Substitutions in a minibinder against a plasmid-related protein from Bacillales

Target, a plasmid-related protein from Bacillales (possibly a single domain of it): MISAFCRQYPIKHIKNKHAAIFAAYHRDIPNIISNPDYVGQNPKEPSSIELYKFLTDHLLVAIKLDPSGYLYLSSFYDLHNGSDKIKKRLRTGRIVPFSSI

Starting binder: MSSFSYVKKTLRAERRDKNGKKRKVTATVEAYKSDDNIKMRVKIKPSSPNLELIIIIAQVLGLLLRAIFQ

Here is the predicted structure of the unmutated complex.
Amino acid sequence: MISAFCRQYPIKHIKNKHAAIFAAYHRDIPNIISNPDYVGQNPKEPSSIELYKFLTDHLLVAIKLDPSGYLYLSSFYDLHNGSDKIKKRLRTGRIVPFSSI
Amino acid sequence: MSSFSYVKKTLRAERRDKNGKKRKVTATVEAYKSDDNIKMRVKIKPSSPNLELIIIIAQVLGLLLRAIFQ
């Protein structure tokens, strides 16, 4: 749908690994990106932005910065034990409320 | 008549980090929409911004995605 941002290999991987989540929520990806509950940076991959949204499931959109400086959708999935993980990630400072920025 | 829209926009953001140092980010968004096809790319300069600047860029990207999907 958004060809340069939604690259073929990451989209194929999402559809294969997280098929049910993709089928249920892919239309929500623009809203998750524009109005997440929490935002953060993956500490193991600093070029990766994490966008968190609760929509019955705890959804995570990962956007990565490629070496040429272009952003692309790198992952999309539901966060298992999301309430507990979000509390922990808030305590460690991995994520912050979107409203605080 | 087919519906066609194109947007190219450069946005600049400045934020002070925890040490009070100014960090600047330039985001160039280029989007092309025709009927069922959307092509969009976002380029960030510099390519290694800190978390606060990445968050601002995500906000800008999200707003542009909403406008394109309207």

Every structure and binding outcome described here was computed rather than measured.

Step 1. The substitutions L65E and R66I weakened predicted binding relative to the parent, the best design so far, here the starting binder. In the binder's helix, L65 had packed against target P30 and I33, and R66 had hydrogen-bonded to target N31 and S34. The variant could not be placed reliably, perhaps because a charge now faced nonpolar residues and isoleucine could not make arginine's hydrogen bonds.

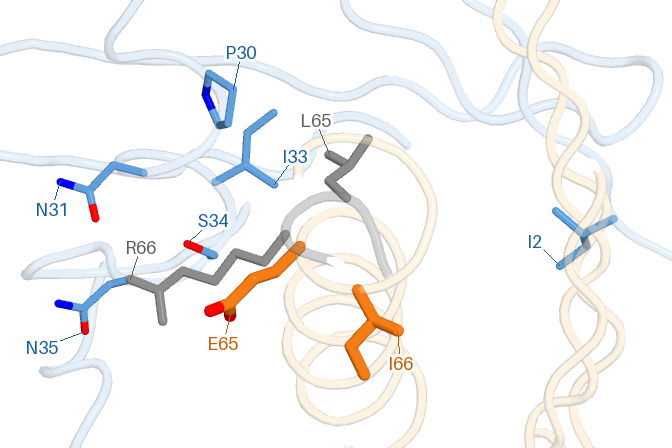
L65E and R66I near target P30, N31, I33 and S34, with old side chains in gray, new ones in orange and target residues in blue. Throughout, dashed lines are the polar contacts of just the one model drawn; a bond that most other predictions lack is treated as absent in the text.

Step 2. Given I55L and F69R, the variant was expected to fall short of the parent. Both positions lay in the helix, where I55 had rested on target V39 and I101, and F69 on target I2 and P30. No dependable pose emerged. Arginine plausibly suited its nonpolar neighbors poorly, although the change of shape at 55 may also have mattered.

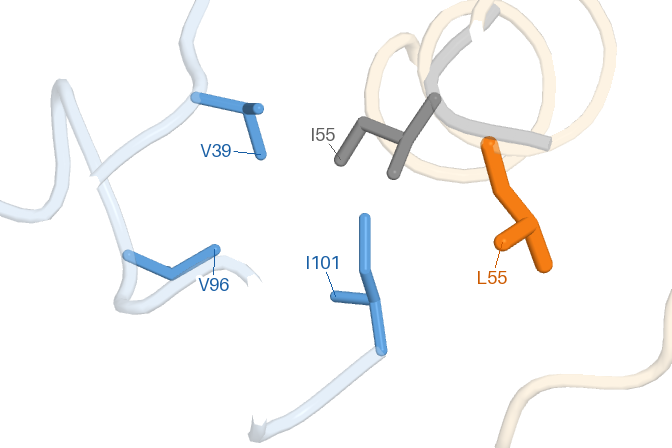
I55L beside target V39, V96 and I101.

Step 3. With L61S, G62H and L65I in place, modelled binding was weaker than for the parent. Along the helix, L61 had packed on target F5 and L65 on target P30 and I33, while G62 had only grazed target I33 and S34. The variant's position was uncertain. Serine removed hydrophobic surface and histidine added bulk close to the target, but the three effects could not be separated.

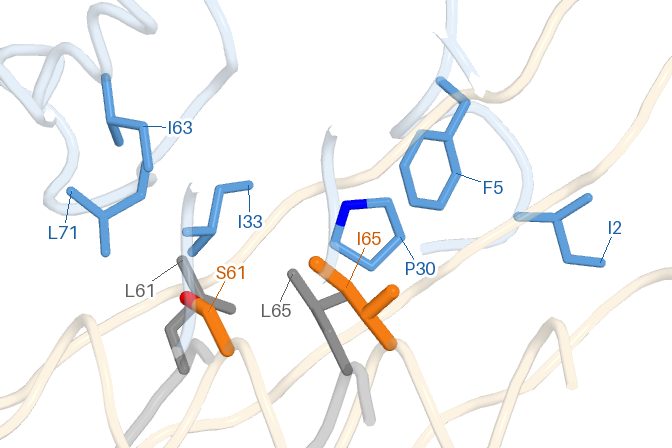
L65I and L61S among target F5, P30, I33, I63 and L71.

Step 4. Modelling suggested that, upon V42T, I44S and P49F, the binder lost affinity. V42 and I44, in its third strand, had formed backbone hydrogen bonds with target L71 and G69, respectively. Both had packed on target L71, and I44 also on target L65, whereas loop residue P49 had made only marginal contact. No clear pose was found, possibly because polar side chains weakened the hydrophobic packing beside the paired strands.

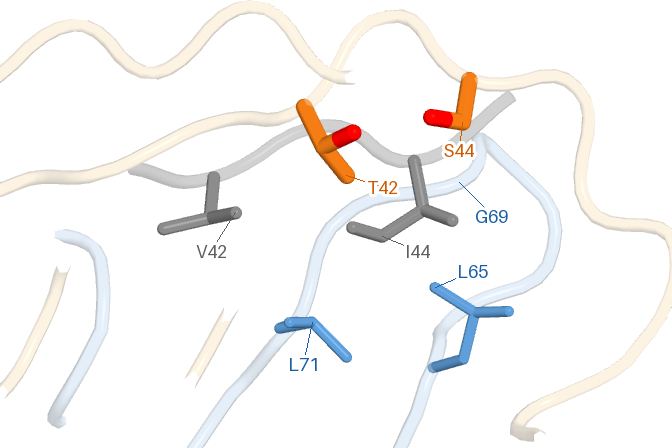
V42T and I44S near target L65, G69 and L71, with the variant laid onto the parent's pose.

Step 5. K43E and G62D were predicted to make the binder hold the target less tightly. K43 had hydrogen-bonded to the backbone of target S68 and lain against target G69 and Y70. The variant had no well-defined placement. Glutamate cannot donate that hydrogen bond, and aspartate at 62 may have been costly to bury against target I33.

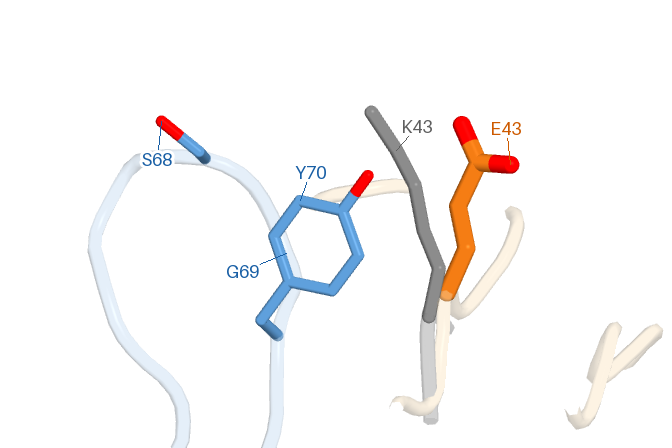
K43E near target S68, G69 and Y70, with the variant laid onto the parent's pose.

Step 6. The computed effect of I38Q and G62N on affinity was detrimental. I38, in the third strand, had formed a backbone hydrogen bond with target M1, and the variant's contacts could not be established. Since glutamine could in principle keep that bond, crowding by asparagine near target I33 and S34 was a plausible but untested cause.

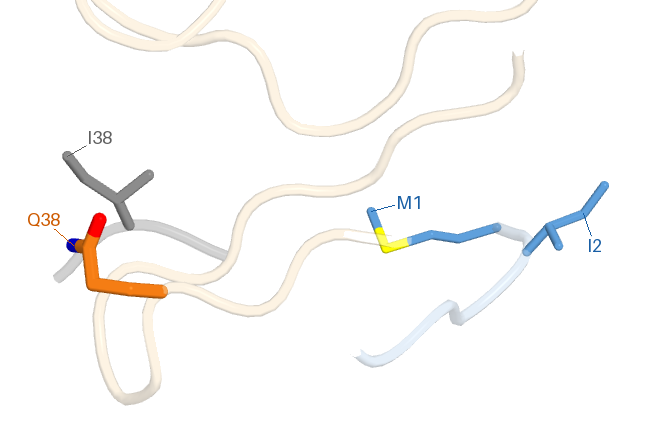
I38Q beside target M1 and I2.

Step 7. For A58D and L61M, the predicted result was weaker binding than the parent's. In the helix, A58 had lightly touched target I33 and L51, and L61 had packed on target F5. The model gave no trustworthy arrangement. Methionine remained hydrophobic, so the charge introduced into nonpolar surroundings at 58 seemed the likelier liability.

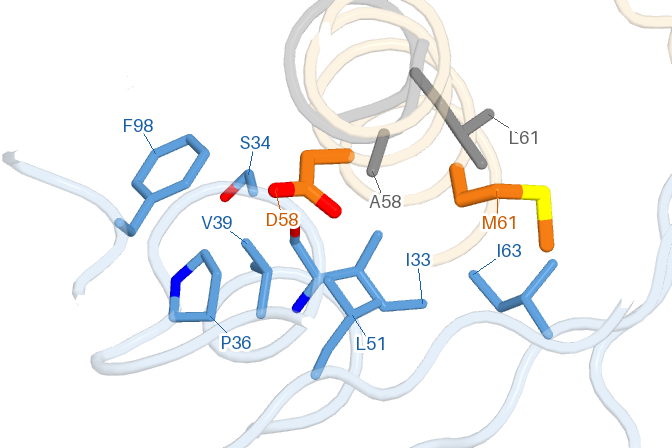
A58D and L61M among target I33, V39, L51 and I63.

Step 8. Carrying S47L and R66H, the variant was expected to bind less well than the parent. Binder loop residue S47 had just brushed target L65, while R66 had hydrogen-bonded to target N31 and S34. The pose was unresolved. Histidine may have been too short to reach those partners, or leucine may have disturbed the loop.

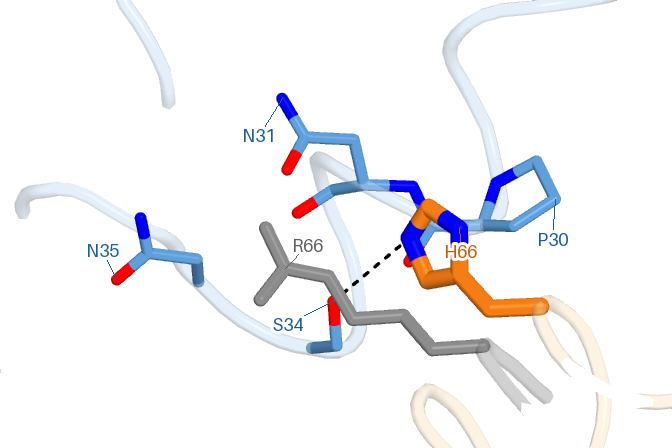
R66H near target P30, N31, S34 and N35.

Step 9. With I44V and L51F in place, predicted binding was stronger than for the parent. V44 kept the backbone bond to target G69 and the packing on target L65, but no longer reached target L71. In the helix, L51 had contacted target G40 and Q41, and F51 extended this to target V39, I49 and I101. Elsewhere, binder I55 exchanged target I101 for I49 and binder Q59 met target S34, while binder R66 lost its bond to target S34 and binder F69 left target P30. The larger aromatic surface probably helped, though neither substitution was tested alone. Both were carried forward.

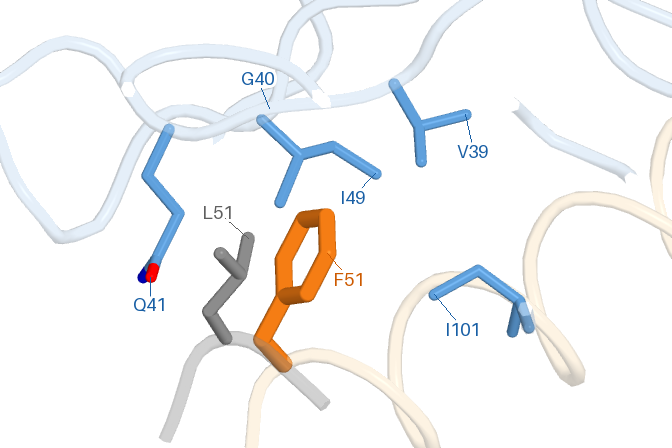
L51F among target V39, G40, Q41, I49 and I101.

Step 10. Upon K43Y and I55E, the binder lost a great deal of modelled affinity. In the new parent, K43 had rested on target Y70, and I55 on target V39, I49 and F98. No credible complex was obtained. A carboxylate in that hydrophobic cluster would be poorly solvated, which may have outweighed anything tyrosine did at 43.

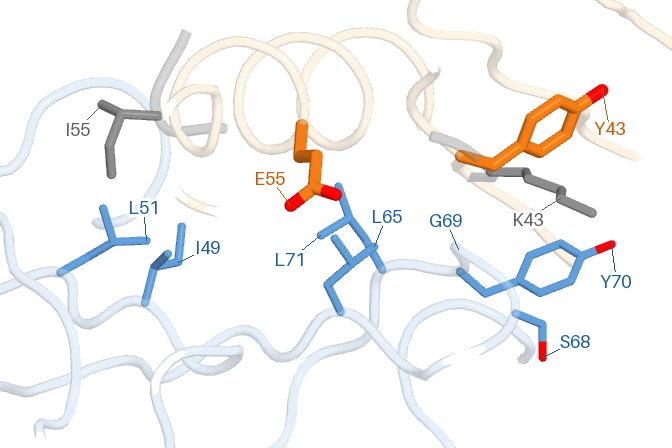
I55E and K43Y with target I49, L51, S68, G69 and Y70, the variant laid onto the parent's pose.

Step 11. F51H and I54E were predicted to loosen the binder's hold considerably. F51 had covered target V39, G40, Q41, I49 and I101, and I54, one helical turn away, had also packed on target I49. The variant did not settle into a reliable pose, consistent with this largely nonpolar patch disfavoring polar or charged partners.

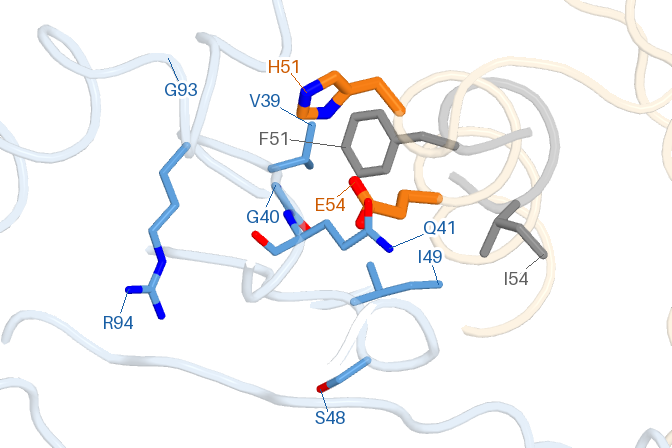
F51H and I54E near target V39, G40, Q41 and I49.

Step 12. The expected effect of V44S, S48M and G62F was strongly detrimental. V44 had packed on target L65, which loop residue S48 had only skimmed, and G62 had sat just against target P30, I33 and S34. The new contacts were indeterminate. Serine offered little hydrophobic surface, and a phenyl ring at 62 may have pushed the helix away.

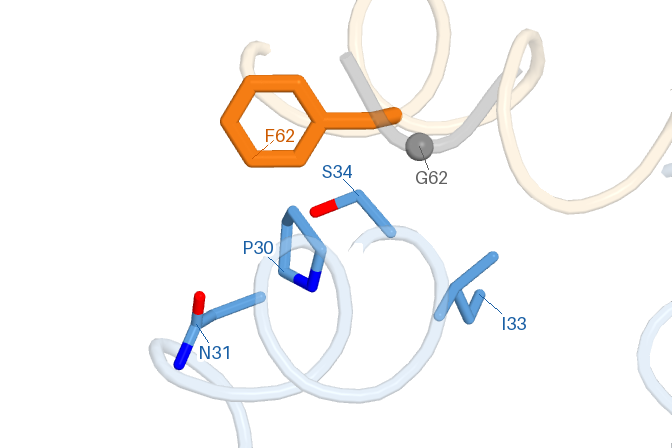
G62F beside target P30, N31, I33 and S34.

Step 13. V44M and A58E greatly weakened predicted binding relative to the parent. A58 had faced target I33, I49 and I63 with minimal contact, and the variant could not be positioned with confidence. As in step 7, an acidic residue was directed at hydrophobic side chains. Methionine may also have supported the strand pairing at target G69 less well than β-branched valine.

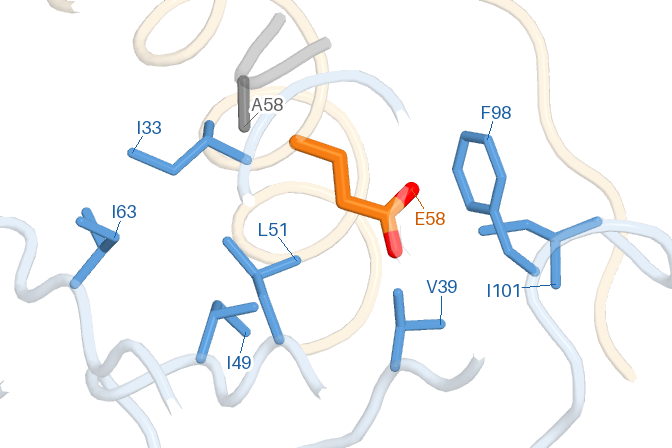
A58E among target I33, V39, I49, L51 and I63.

Step 14. Given K43S, S47H and G62Y, the variant was expected to fall far short of the parent. K43 had packed on target Y70, and binder S47 had lightly met target L65, P67 and G69. No convincing pose resulted. Every replacement of G62 so far had accompanied a loss, suggesting little room beside target I33 and S34, although none had been made alone.

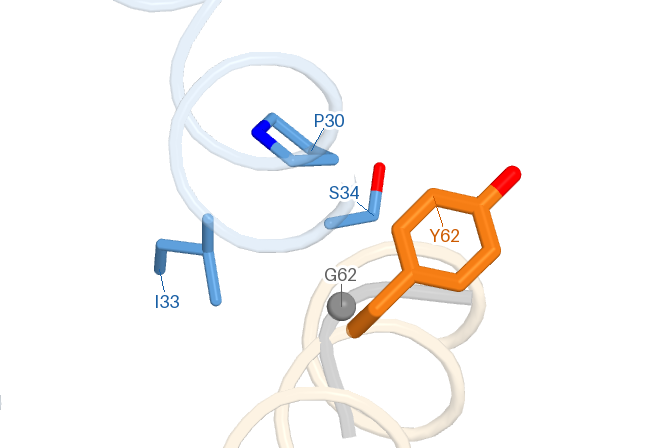
G62Y beside target P30, I33 and S34.

Step 15. With Q59H and F69H in place, computed binding was much weaker than for the parent. In the helix, Q59 had hydrogen-bonded to the backbone of target S34 and packed on target S34 and F98, while F69 had rested on target M1. The variant's placement was doubtful. Histidine may have missed glutamine's bonding geometry at 59 or been too polar at 69.

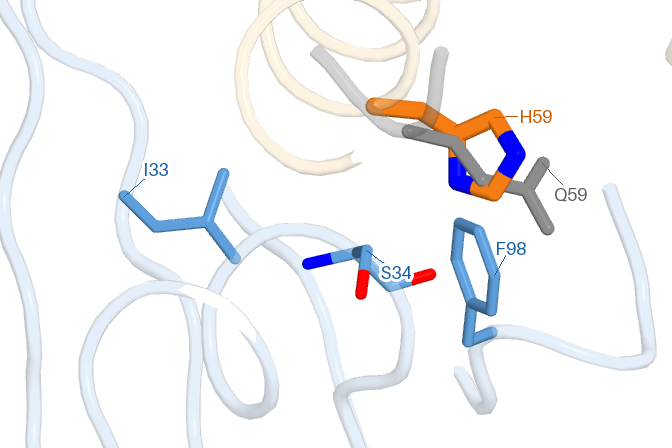
Q59H near target I33, S34 and F98.

Step 16. Modelling suggested that, upon I38V and K43H, the binder gained affinity. I38 had packed on target I2, whereas V38 made no persistent contact. K43 had touched only target Y70, but H43 also packed on target G69 and hydrogen-bonded to the backbone of target S68, as lysine had in the starting binder. Binder I55 regained target I101, while binder L65 and R66 lost packing on target F5 and N31, respectively. Closer engagement at 43 may have contributed, and both substitutions entered the parent.

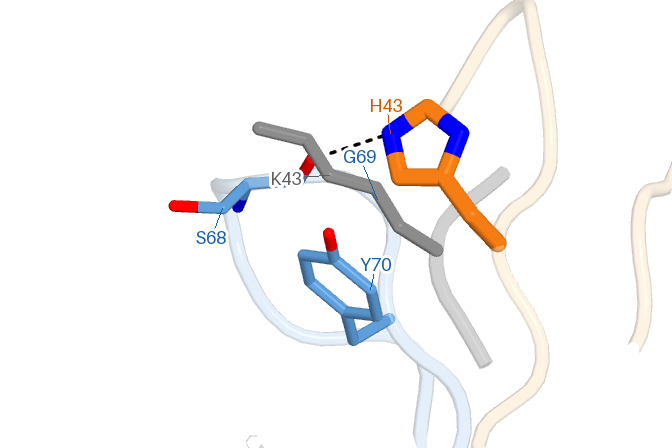
K43H beside target S68, G69 and Y70.

Step 17. S34V and I57A were predicted to make the binder attach less tightly. Binder position 34, in the second strand, had no stable target contact before or after. Helix residue I57 had packed on target I49 and L71, but alanine scarcely reached the latter, and the pose shifted. Binder M40 lost its packing and backbone bond with target F5, and the backbone bond to target L71 passed from binder V42 to V44. Binder K18 newly met target I101, and binder K45 bonded to the backbone of target S68. The lost bulk at 57 may have let the strand slip.

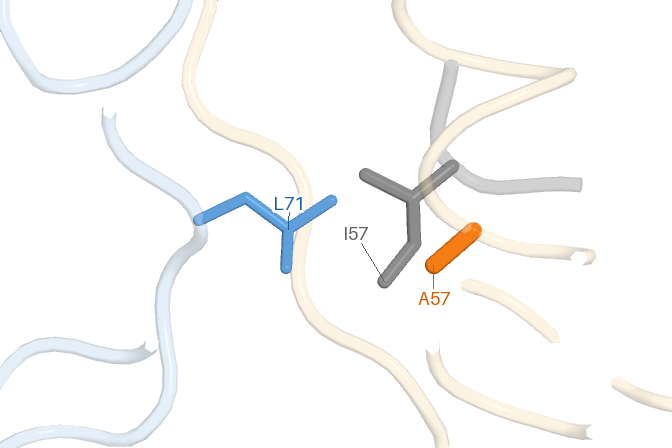
I57A beside target L71, with the parent laid onto the new pose.

Step 18. The predicted effect of N37D, H43K and L65I was beneficial. Strand residue 37 went from no lasting contact to a faint one with target M1. The restored K43 kept the packing on target G69 and Y70 but lacked histidine's bond to target S68. Binder L65 had packed on target I33, whereas I65 lay on target P30 and S34. Binder V44 moved from target L65 onto G69, binder S47 bonded to the backbone of target P67, and binder L61 packed on target I63. The contacts did not single out a cause, but L65I, also present in step 3, was evidently tolerated here. All three substitutions were kept.

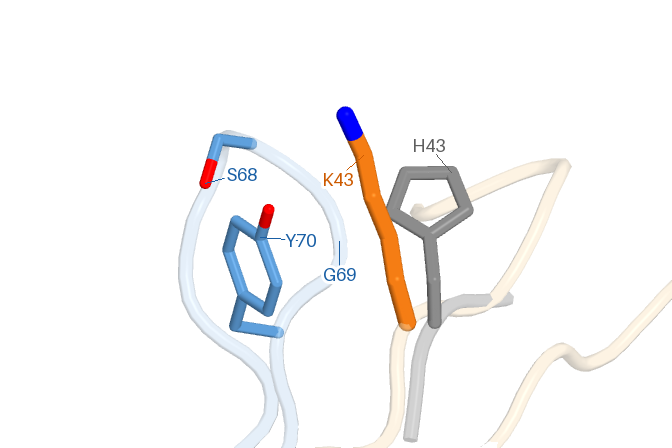
H43K beside target S68, G69 and Y70.

The design from step 18 was the best overall. It differed from the start by N37D, I38V, I44V, L51F and L65I, had a confidently modelled interface, and was predicted to bind far better.

Final binder: MSSFSYVKKTLRAERRDKNGKKRKVTATVEAYKSDDDVKMRVKVKPSSPNFELIIIIAQVLGLLIRAIFQ

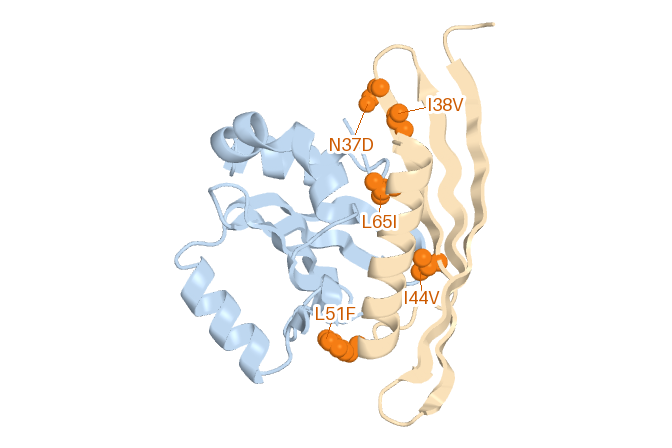
The final complex, with the target in pale blue, the binder in pale orange and side chains that differ from the start as orange spheres.

The predictions favored a binder that met this target with a paired strand and a largely hydrophobic helix face. In the strand, binder M40, V42 and V44 made backbone hydrogen bonds with target F5, L71 and G69, respectively, and their nonpolar side chains packed on target I2, G69 and L71. Valine or isoleucine suited position 44, and lysine or histidine suited 43, over target G69 and Y70.

Along the helix, the models favored phenylalanine at 51, which in the final pose packed on target Q41, and aliphatic residues at 54, 55, 57 and 61 against target I33, V39, I49, I63, L71 and I101. Binder I65 and F69 continued this nonpolar face over target P30, M1 and I2. Small residues were retained at 58 and 62. Hydrogen bonds ran from binder R66 and S47 to the backbones of target S34 and P67, and from the backbone of binder P49 to target Q41.

The predictions disfavored acidic residues at 54, 55, 58 and 65, any tested replacement of G62, serine at 44 or 61, histidine or arginine at 69, and truncation of I57. Because every step combined substitutions, these preferences remained inferences about the individual positions.